# Point mutations in a nanobody designed against a Vibrio cyclophilin-like domain

The target was a cyclophilin-like domain-containing protein from Vibrio.

Target sequence: MKIQFVFDDSTVTATLNDSPSARDFVAILPLTLELEDYASTEKIAYLPSTLTKEGAPTGVSSTAGDISYYAPWGNLVVFYKNFGYAAGLINLGKIDGDLSRFTSSGSMKVTIEVVE

Starting nanobody, numbered sequentially along the chain: DVQLVESGGGLVQPGGSLRLSCAASGFTSRFSVFGWFRQAPGKEREFIGAIDWGRGKTYYADSEQGRFTISRDNSKNTLYLQMNSLRPEDTAVYYCAKLKHPLDVDGNEDNYEYWGQGTLVTVSS

Predicted complex (target, then binder):
Amino acid sequence: MKIQFVFDDSTVTATLNDSPSARDFVAILPLTLELEDYASTEKIAYLPSTLTKEGAPTGVSSTAGDISYYAPWGNLVVFYKNFGYAAGLINLGKIDGDLSRFTSSGSMKVTIEVVE
Amino acid sequence: DVQLVESGGGLVQPGGSLRLSCAASGFTSRFSVFGWFRQAPGKEREFIGAIDWGRGKTYYADSEQGRFTISRDNSKNTLYLQMNSLRPEDTAVYYCAKLKHPLDVDGNEDNYEYWGQGTLVTVSS
Repeated sequence: MKIQFVFDDSTVTATLNDSPSARDFVAILPLTLELEDYASTEKIAYLPSTLTKEGAPTGVSSTAGDISYYAPWGNLVVFYKNFGYAAGLINLGKIDGDLSRFTSSGSMKVTIEVVE
Repeated sequence: DVQLVESGGGLVQPGGSLRLSCAASGFTSRFSVFGWFRQAPGKEREFIGAIDWGRGKTYYADSEQGRFTISRDNSKNTLYLQMNSLRPEDTAVYYCAKLKHPLDVDGNEDNYEYWGQGTLVTVSS
């Protein structure tokens, strides 16, 4: 399943896996979110809905480009640097190609939607 | 720099209640996560639970039995630990701490980077 992050000046595509959690995420799109920078490692935002944990492992290690859901707080997370293991972290997919749009400091407004 | 200062500890009788405070400063993100821990004499530090600053959502250790409630007051930059039905085994130094990344709430103390000095709670008749 392909999705896109639509910014004011560009669009970045991503590929989601076929997990129950990723399907739940697709079901709530489109979304407009304010992604905030955290620790110069990731961009995060609260999701408006809880995604299922069905079939998810206890946790995962994340690498740059991963799109993940952090179940304890209901966050969408886009990593632009490698991150270690976290219980409760569920991989949804990965950014296609270049991550440079996500690496700036500060917040960014984005619309996330399905691409056919 | 983030600074955390616990207060409100003291002597309390079994069955009593106590509210601890943690004054937090120097953080700027609504996604900041803060945890409460305790360390009884001769024991390892034990995770109680955590709270995300922005929505006030709480996460409690599996061992928590519903006697403790974590909250925060945005206007005072303060976190609270409300402790009810206290028992002698709750005697400990209580700490608040800030999580390094909001994604590692699982109670591993190595995931927390700023710690208060602690406040002593003694539960005794």

All structures and effects reported here were computed with a structure prediction model, not measured, and real binding may differ.

## 1. D104R

Binder D104, in CDR3, only grazed target Y70, F83, Y85 and A86. D104R was predicted to strengthen binding and replaced the starting design as the reference, the background for further mutations. The arginine packed against target F83 and hydrogen-bonded to the backbone of F83 and Y85, while its own backbone bonded to Y70. Its length and hydrogen-bond donors probably suited carbonyls that aspartate could not use. Elsewhere, binder F31 lost contact with target Y38.

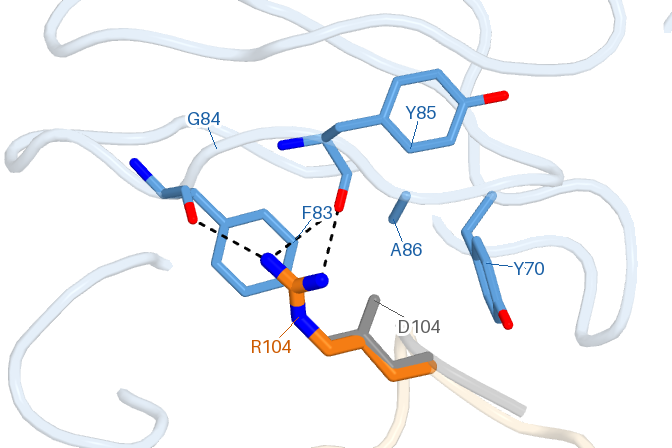
D104R, with the old side chain in gray, the new one in orange, and target Y70, F83, Y85 and A86 in blue. Dashes in these pictures mark polar contacts in a single prediction; some don't hold up in repeat predictions, and the text doesn't count them.

## 2. P102S

In CDR3, binder P102 rested against target Y38 and made a backbone hydrogen bond to W73. P102S was predicted to weaken binding greatly and was not retained. The mutant could not be placed on the target with confidence, so the cause is uncertain. A small, flexible serine may have failed to replace the ring against Y38.

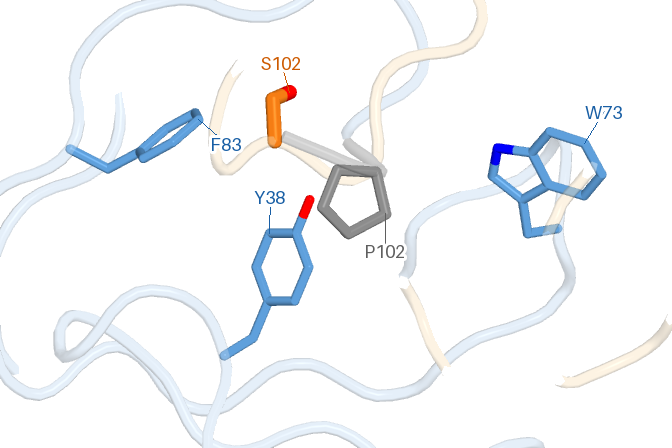
P102S, shown with target Y38, W73 and F83.

## 3. R30L

R30L altered a CDR1 arginine that, in this reference, made only marginal contact with target E36 and Y46. Predicted binding fell sharply. Leucine was just as peripheral, and binder K100 gained a backbone hydrogen bond to target Y38. These contacts do not explain the loss, although R30 had formed a salt bridge with target E36 in the starting design, so its charge may have mattered.

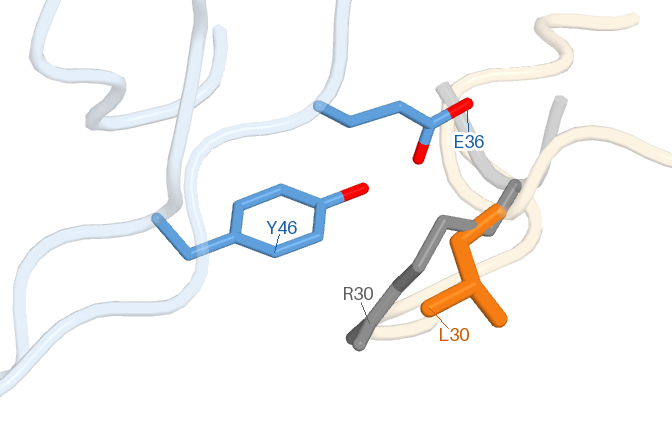
R30L beside target E36 and Y46.

## 4. L103I

Binder L103, in CDR3, sat among target Y70, V77, F79 and F83, its backbone hydrogen-bonded to Y70. The isomeric mutation L103I was predicted to weaken binding severely. No reliable binding geometry emerged. Branching at the beta carbon may have crowded the loop backbone or shortened the reach into this hydrophobic pocket.

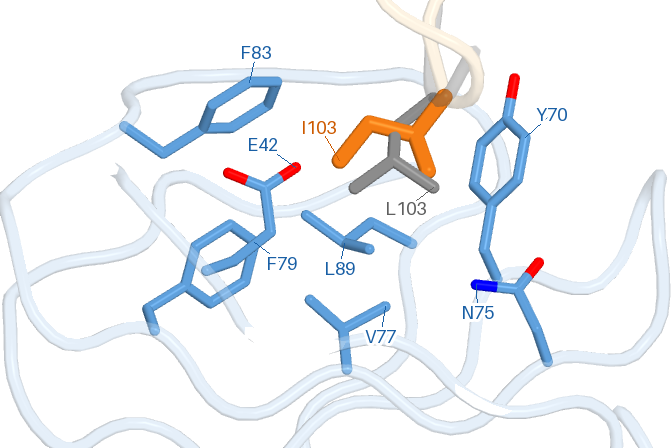
L103I among target Y70, V77, F79 and F83.

## 5. F31N

The ring of binder F31, in CDR1, lay across target E36, I44, A45 and Y46. Weaker binding was predicted for F31N. Asparagine hydrogen-bonded to target E36 and touched Y38 and I44, and binder L103 gained contact with target E42. The new polar bond apparently did not make up for the broad coverage of the ring.

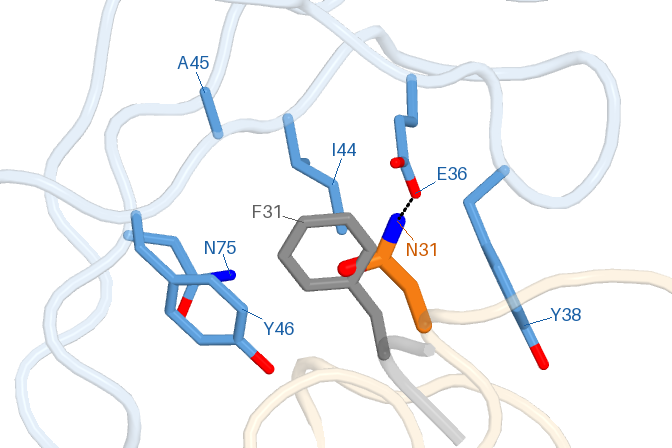
F31N with target E36, Y38, I44, A45 and Y46.

## 6. Y59L

Binder Y59, in CDR2, leaned against target W73. Y59L was predicted to strengthen binding, making Y59L/D104R the reference. Leucine touched the same tryptophan, so the contacts offer no clear explanation. A compact aliphatic side chain may have fitted the indole better than the larger phenol.

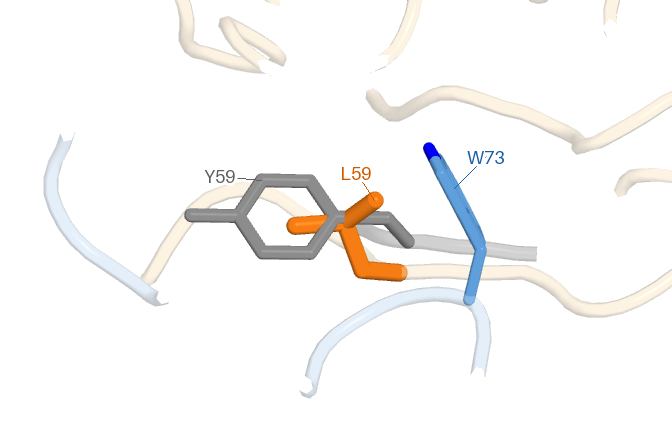
Y59L next to target W73.

## 7. K57T

K57T changed a CDR2 lysine that also lay against target W73. Predicted binding strengthened, and K57T/Y59L/D104R became the reference. Threonine kept that contact and added no others. One possibility is that a short, neutral side chain made it at a lower cost in flexibility and desolvation.

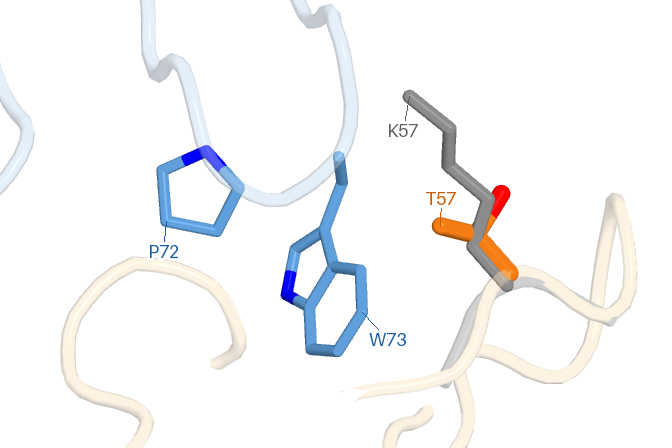
K57T with target P72 and W73.

## 8. F31I

In the new reference, binder F31 covered target E36, Y38, I44, A45 and Y46. F31I was predicted to weaken binding, and phenylalanine was kept. Isoleucine held target I44, A45 and Y46 and added N75, but left E36 and Y38. The backbone hydrogen bond of binder R30 moved from target Y46 to E36, while binder G54 and R55 gained bonds to target Y46 and G74, respectively. Hydrophobicity without the span of the ring seemed insufficient.

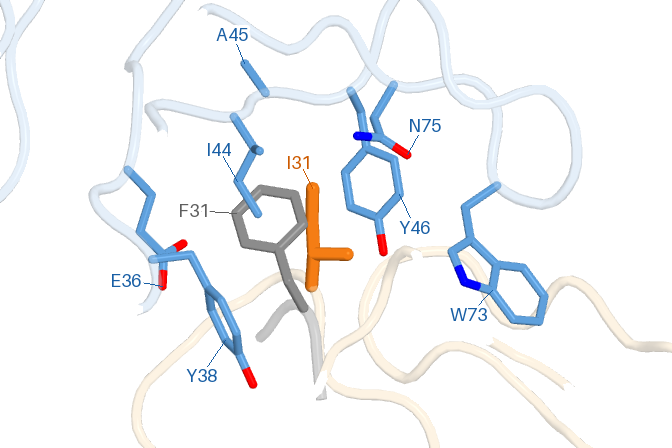
F31I with target E36, Y38, I44, A45, Y46 and N75.

## 9. L103M

L103M placed methionine where the binder's leucine met target Y70, V77, F79 and F83. Predicted binding was essentially unchanged, and the reference kept leucine. Methionine preserved these contacts and the backbone bond to Y70, and also reached target E42. Together with L103I, this suggested that the pocket accepted hydrophobic side chains without a beta branch.

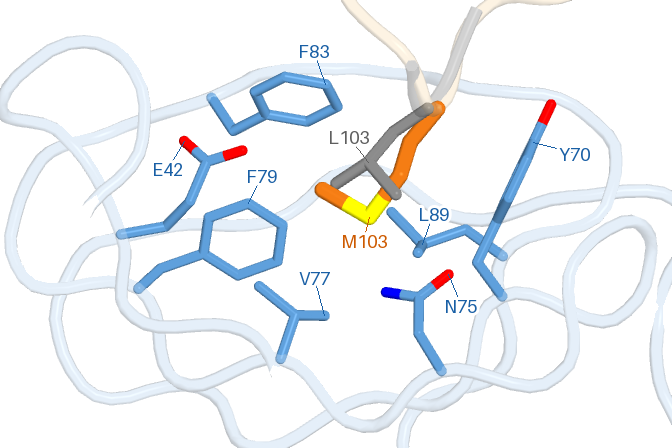
L103M among target E42, Y70, V77, F79 and F83.

## 10. R55Y

Binder R55, in CDR2, lay along target Y46 and hydrogen-bonded to the backbone of L47 and W73. A large loss of binding was predicted for R55Y. Tyrosine retained the Y46 and L47 interactions but not the bond to W73, and binder R30 and G54 made new contacts with target Y46. A single hydroxyl was probably a poor substitute for a charged guanidinium group near several backbone carbonyls.

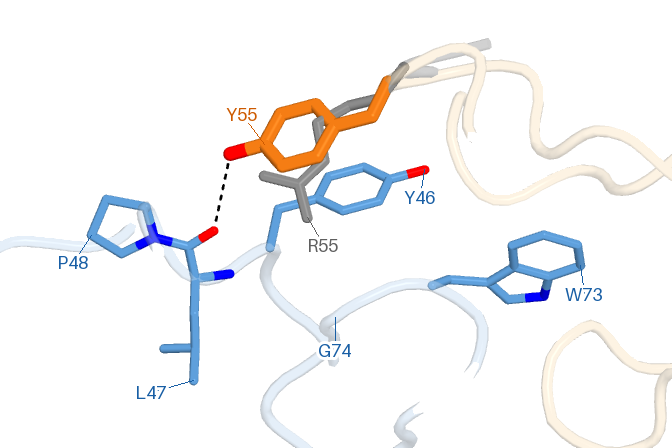
R55Y beside target Y46, L47 and W73.

## 11. F31S

F31S removed the binder ring that spanned target E36, Y38, I44, A45 and Y46. This mutation was predicted to weaken binding greatly. Serine hydrogen-bonded to target E36 but packed only against I44, and binder R30 lost its salt bridge with E36. The small side chain probably left most of the patch uncovered.

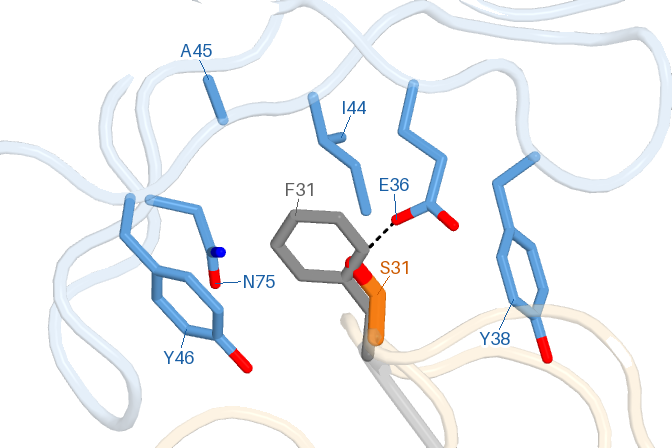
F31S with target E36, Y38, I44, A45 and Y46.

## 12. F31R

In F31R, a long cationic side chain replaced the same ring over target E36, Y38, I44, A45 and Y46. Binding was predicted to weaken. Arginine formed a salt bridge with E36 and touched I44 and Y46, but binder R30 and R55 lost hydrogen bonds to target Y46 and W73, respectively. Charge pairing appeared to be worth less here than flat aromatic packing.

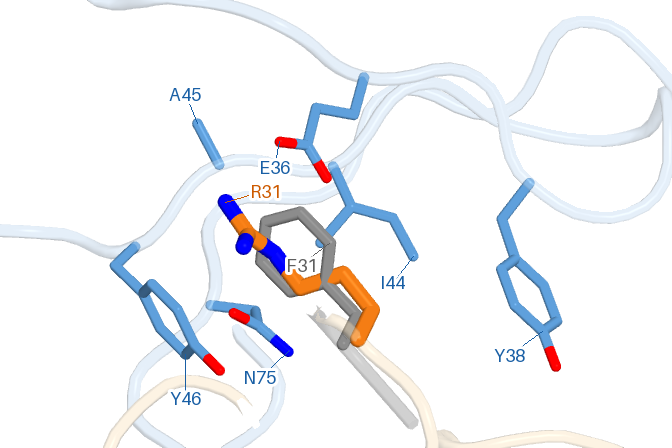
F31R with target E36, Y38, I44, A45 and Y46.

## 13. R104F

Binder R104 contacted target F83 and hydrogen-bonded to the backbone of F83 and Y85. R104F was predicted to weaken binding, so arginine remained. Phenylalanine packed against target F83 and A86 but made neither bond, supporting the inference that hydrogen bonding, more than bulk, made arginine useful.

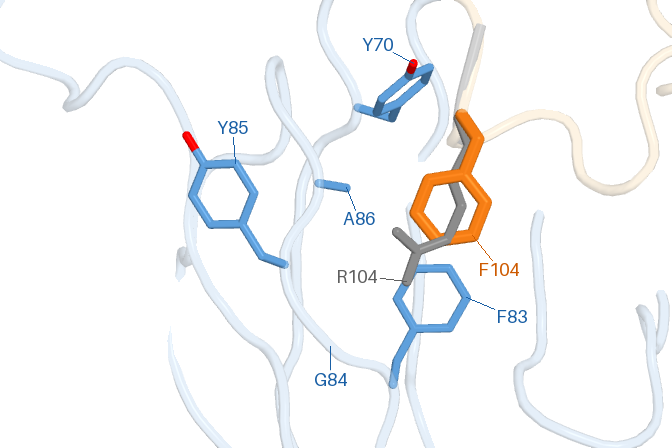
R104F beside target F83, Y85 and A86.

## 14. S29I

Binder S29, in CDR1, lay at the rim of the interface, just brushing target E36 and Y38. The prediction for S29I was weaker binding. Isoleucine found no consistent partner, while binder K100 gained a backbone hydrogen bond to target Y38. The contacts leave this result unexplained, though an exposed, branched side chain might have disturbed the loop.

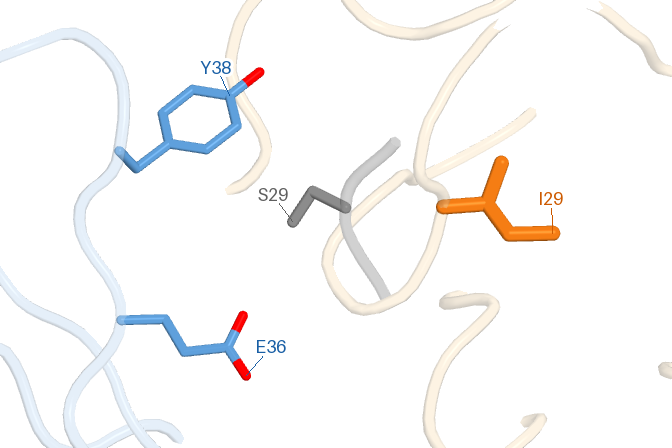
S29I near target E36 and Y38.

## 15. P102H

P102H replaced the binder proline that contacted target Y38 and bonded through its backbone to W73. The mutant was predicted to bind about as well as the reference and was not carried forward. Histidine kept both interactions, touched target I44 and added hydrogen bonds to Y38 and E42. Given the serine result, a ring against Y38 may have mattered more than proline itself.

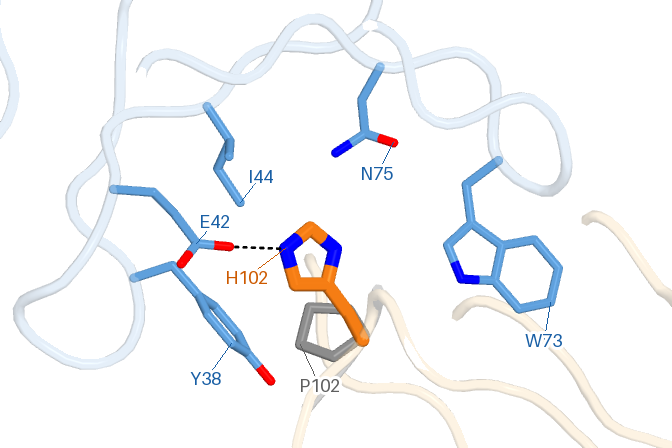
P102H with target Y38, E42, I44 and W73.

## 16. G54N

Binder G54, in CDR2, scarcely reached target Y46. G54N left predicted binding about the same, and glycine was retained. Asparagine packed against Y46, and nearby contacts shifted: binder F31 gained a backbone hydrogen bond to that tyrosine, binder R30 lost one, and binder R55 lost its bond to target W73. Gains and losses may have cancelled.

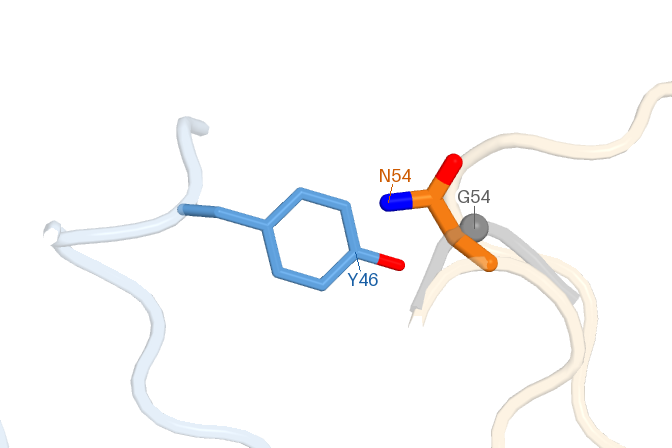
G54N next to target Y46.

## 17. D52M

In CDR2, binder D52 hydrogen-bonded to target Y46 and packed against both Y46 and W73. D52M was predicted to weaken binding. Methionine kept the packing without the hydrogen bond, and binder R55 lost its bond to target W73, although binder R30 and F31 gained contacts. The carboxylate probably anchored Y46 and may also have helped to position R55.

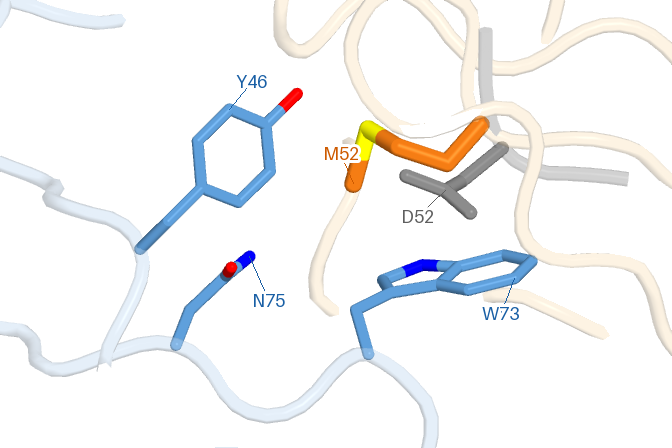
D52M with target Y46, W73 and N75.

## 18. H101G

Binder H101, in CDR3, touched target Y38 and F83 and hydrogen-bonded to E42. Far weaker binding was predicted for H101G. Glycine kept only a faint contact with Y38, and binder R104 lost its bonds to target F83 and Y85, while binder A50 gained contact with target W73. The histidine probably both engaged the target and helped to hold CDR3 in shape.

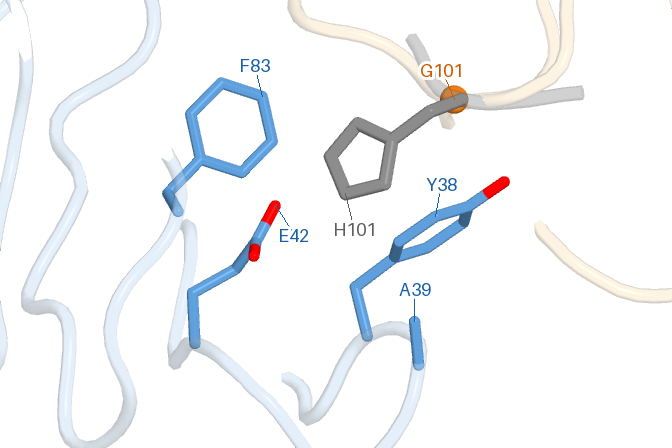
H101G with target Y38, E42 and F83.

## Final design and preferences of the target

The best design was K57T/Y59L/D104R. It was predicted to bind far more strongly than the starting nanobody, with a confidently modelled interface.

Final sequence: DVQLVESGGGLVQPGGSLRLSCAASGFTSRFSVFGWFRQAPGKEREFIGAIDWGRGTTLYADSEQGRFTISRDNSKNTLYLQMNSLRPEDTAVYYCAKLKHPLRVDGNEDNYEYWGQGTLVTVSS

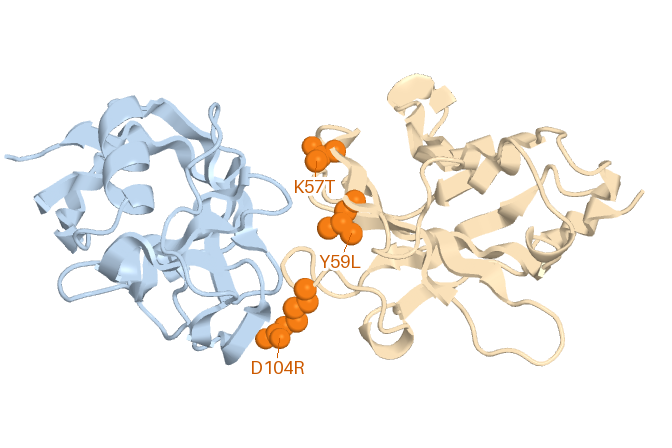
The final complex, with the target in pale blue, the binder in pale orange and the side chains changed by K57T/Y59L/D104R as orange spheres.

The predictions favored a binder that covered the target's aromatic residues and hydrogen-bonded to the backbone around them. In CDR3, this meant histidine at 101 to link target Y38, E42 and F83, and proline or histidine at 102 against Y38. Leucine or methionine at 103 suited the pocket of target Y70, V77, F79 and F83, and arginine at 104 reached the backbone of F83 and Y85.

In CDR1, they favored arginine at 30 near target E36 and phenylalanine at 31 across the adjoining patch. In CDR2, binder D52 and R55 supplied polar contacts around target Y46, while threonine at 57 and leucine at 59 suited target W73. Binder V33 and V105 also touched that tryptophan but were not varied.

The predictions disfavored small residues at binder positions 31, 101 and 102, isoleucine at 29, 31 or 103, and the exchange of charged side chains at 30, 52, 55 or 104 for hydrophobic or aromatic ones. They also argued against giving up the F31 ring for a hydrogen bond or salt bridge to target E36.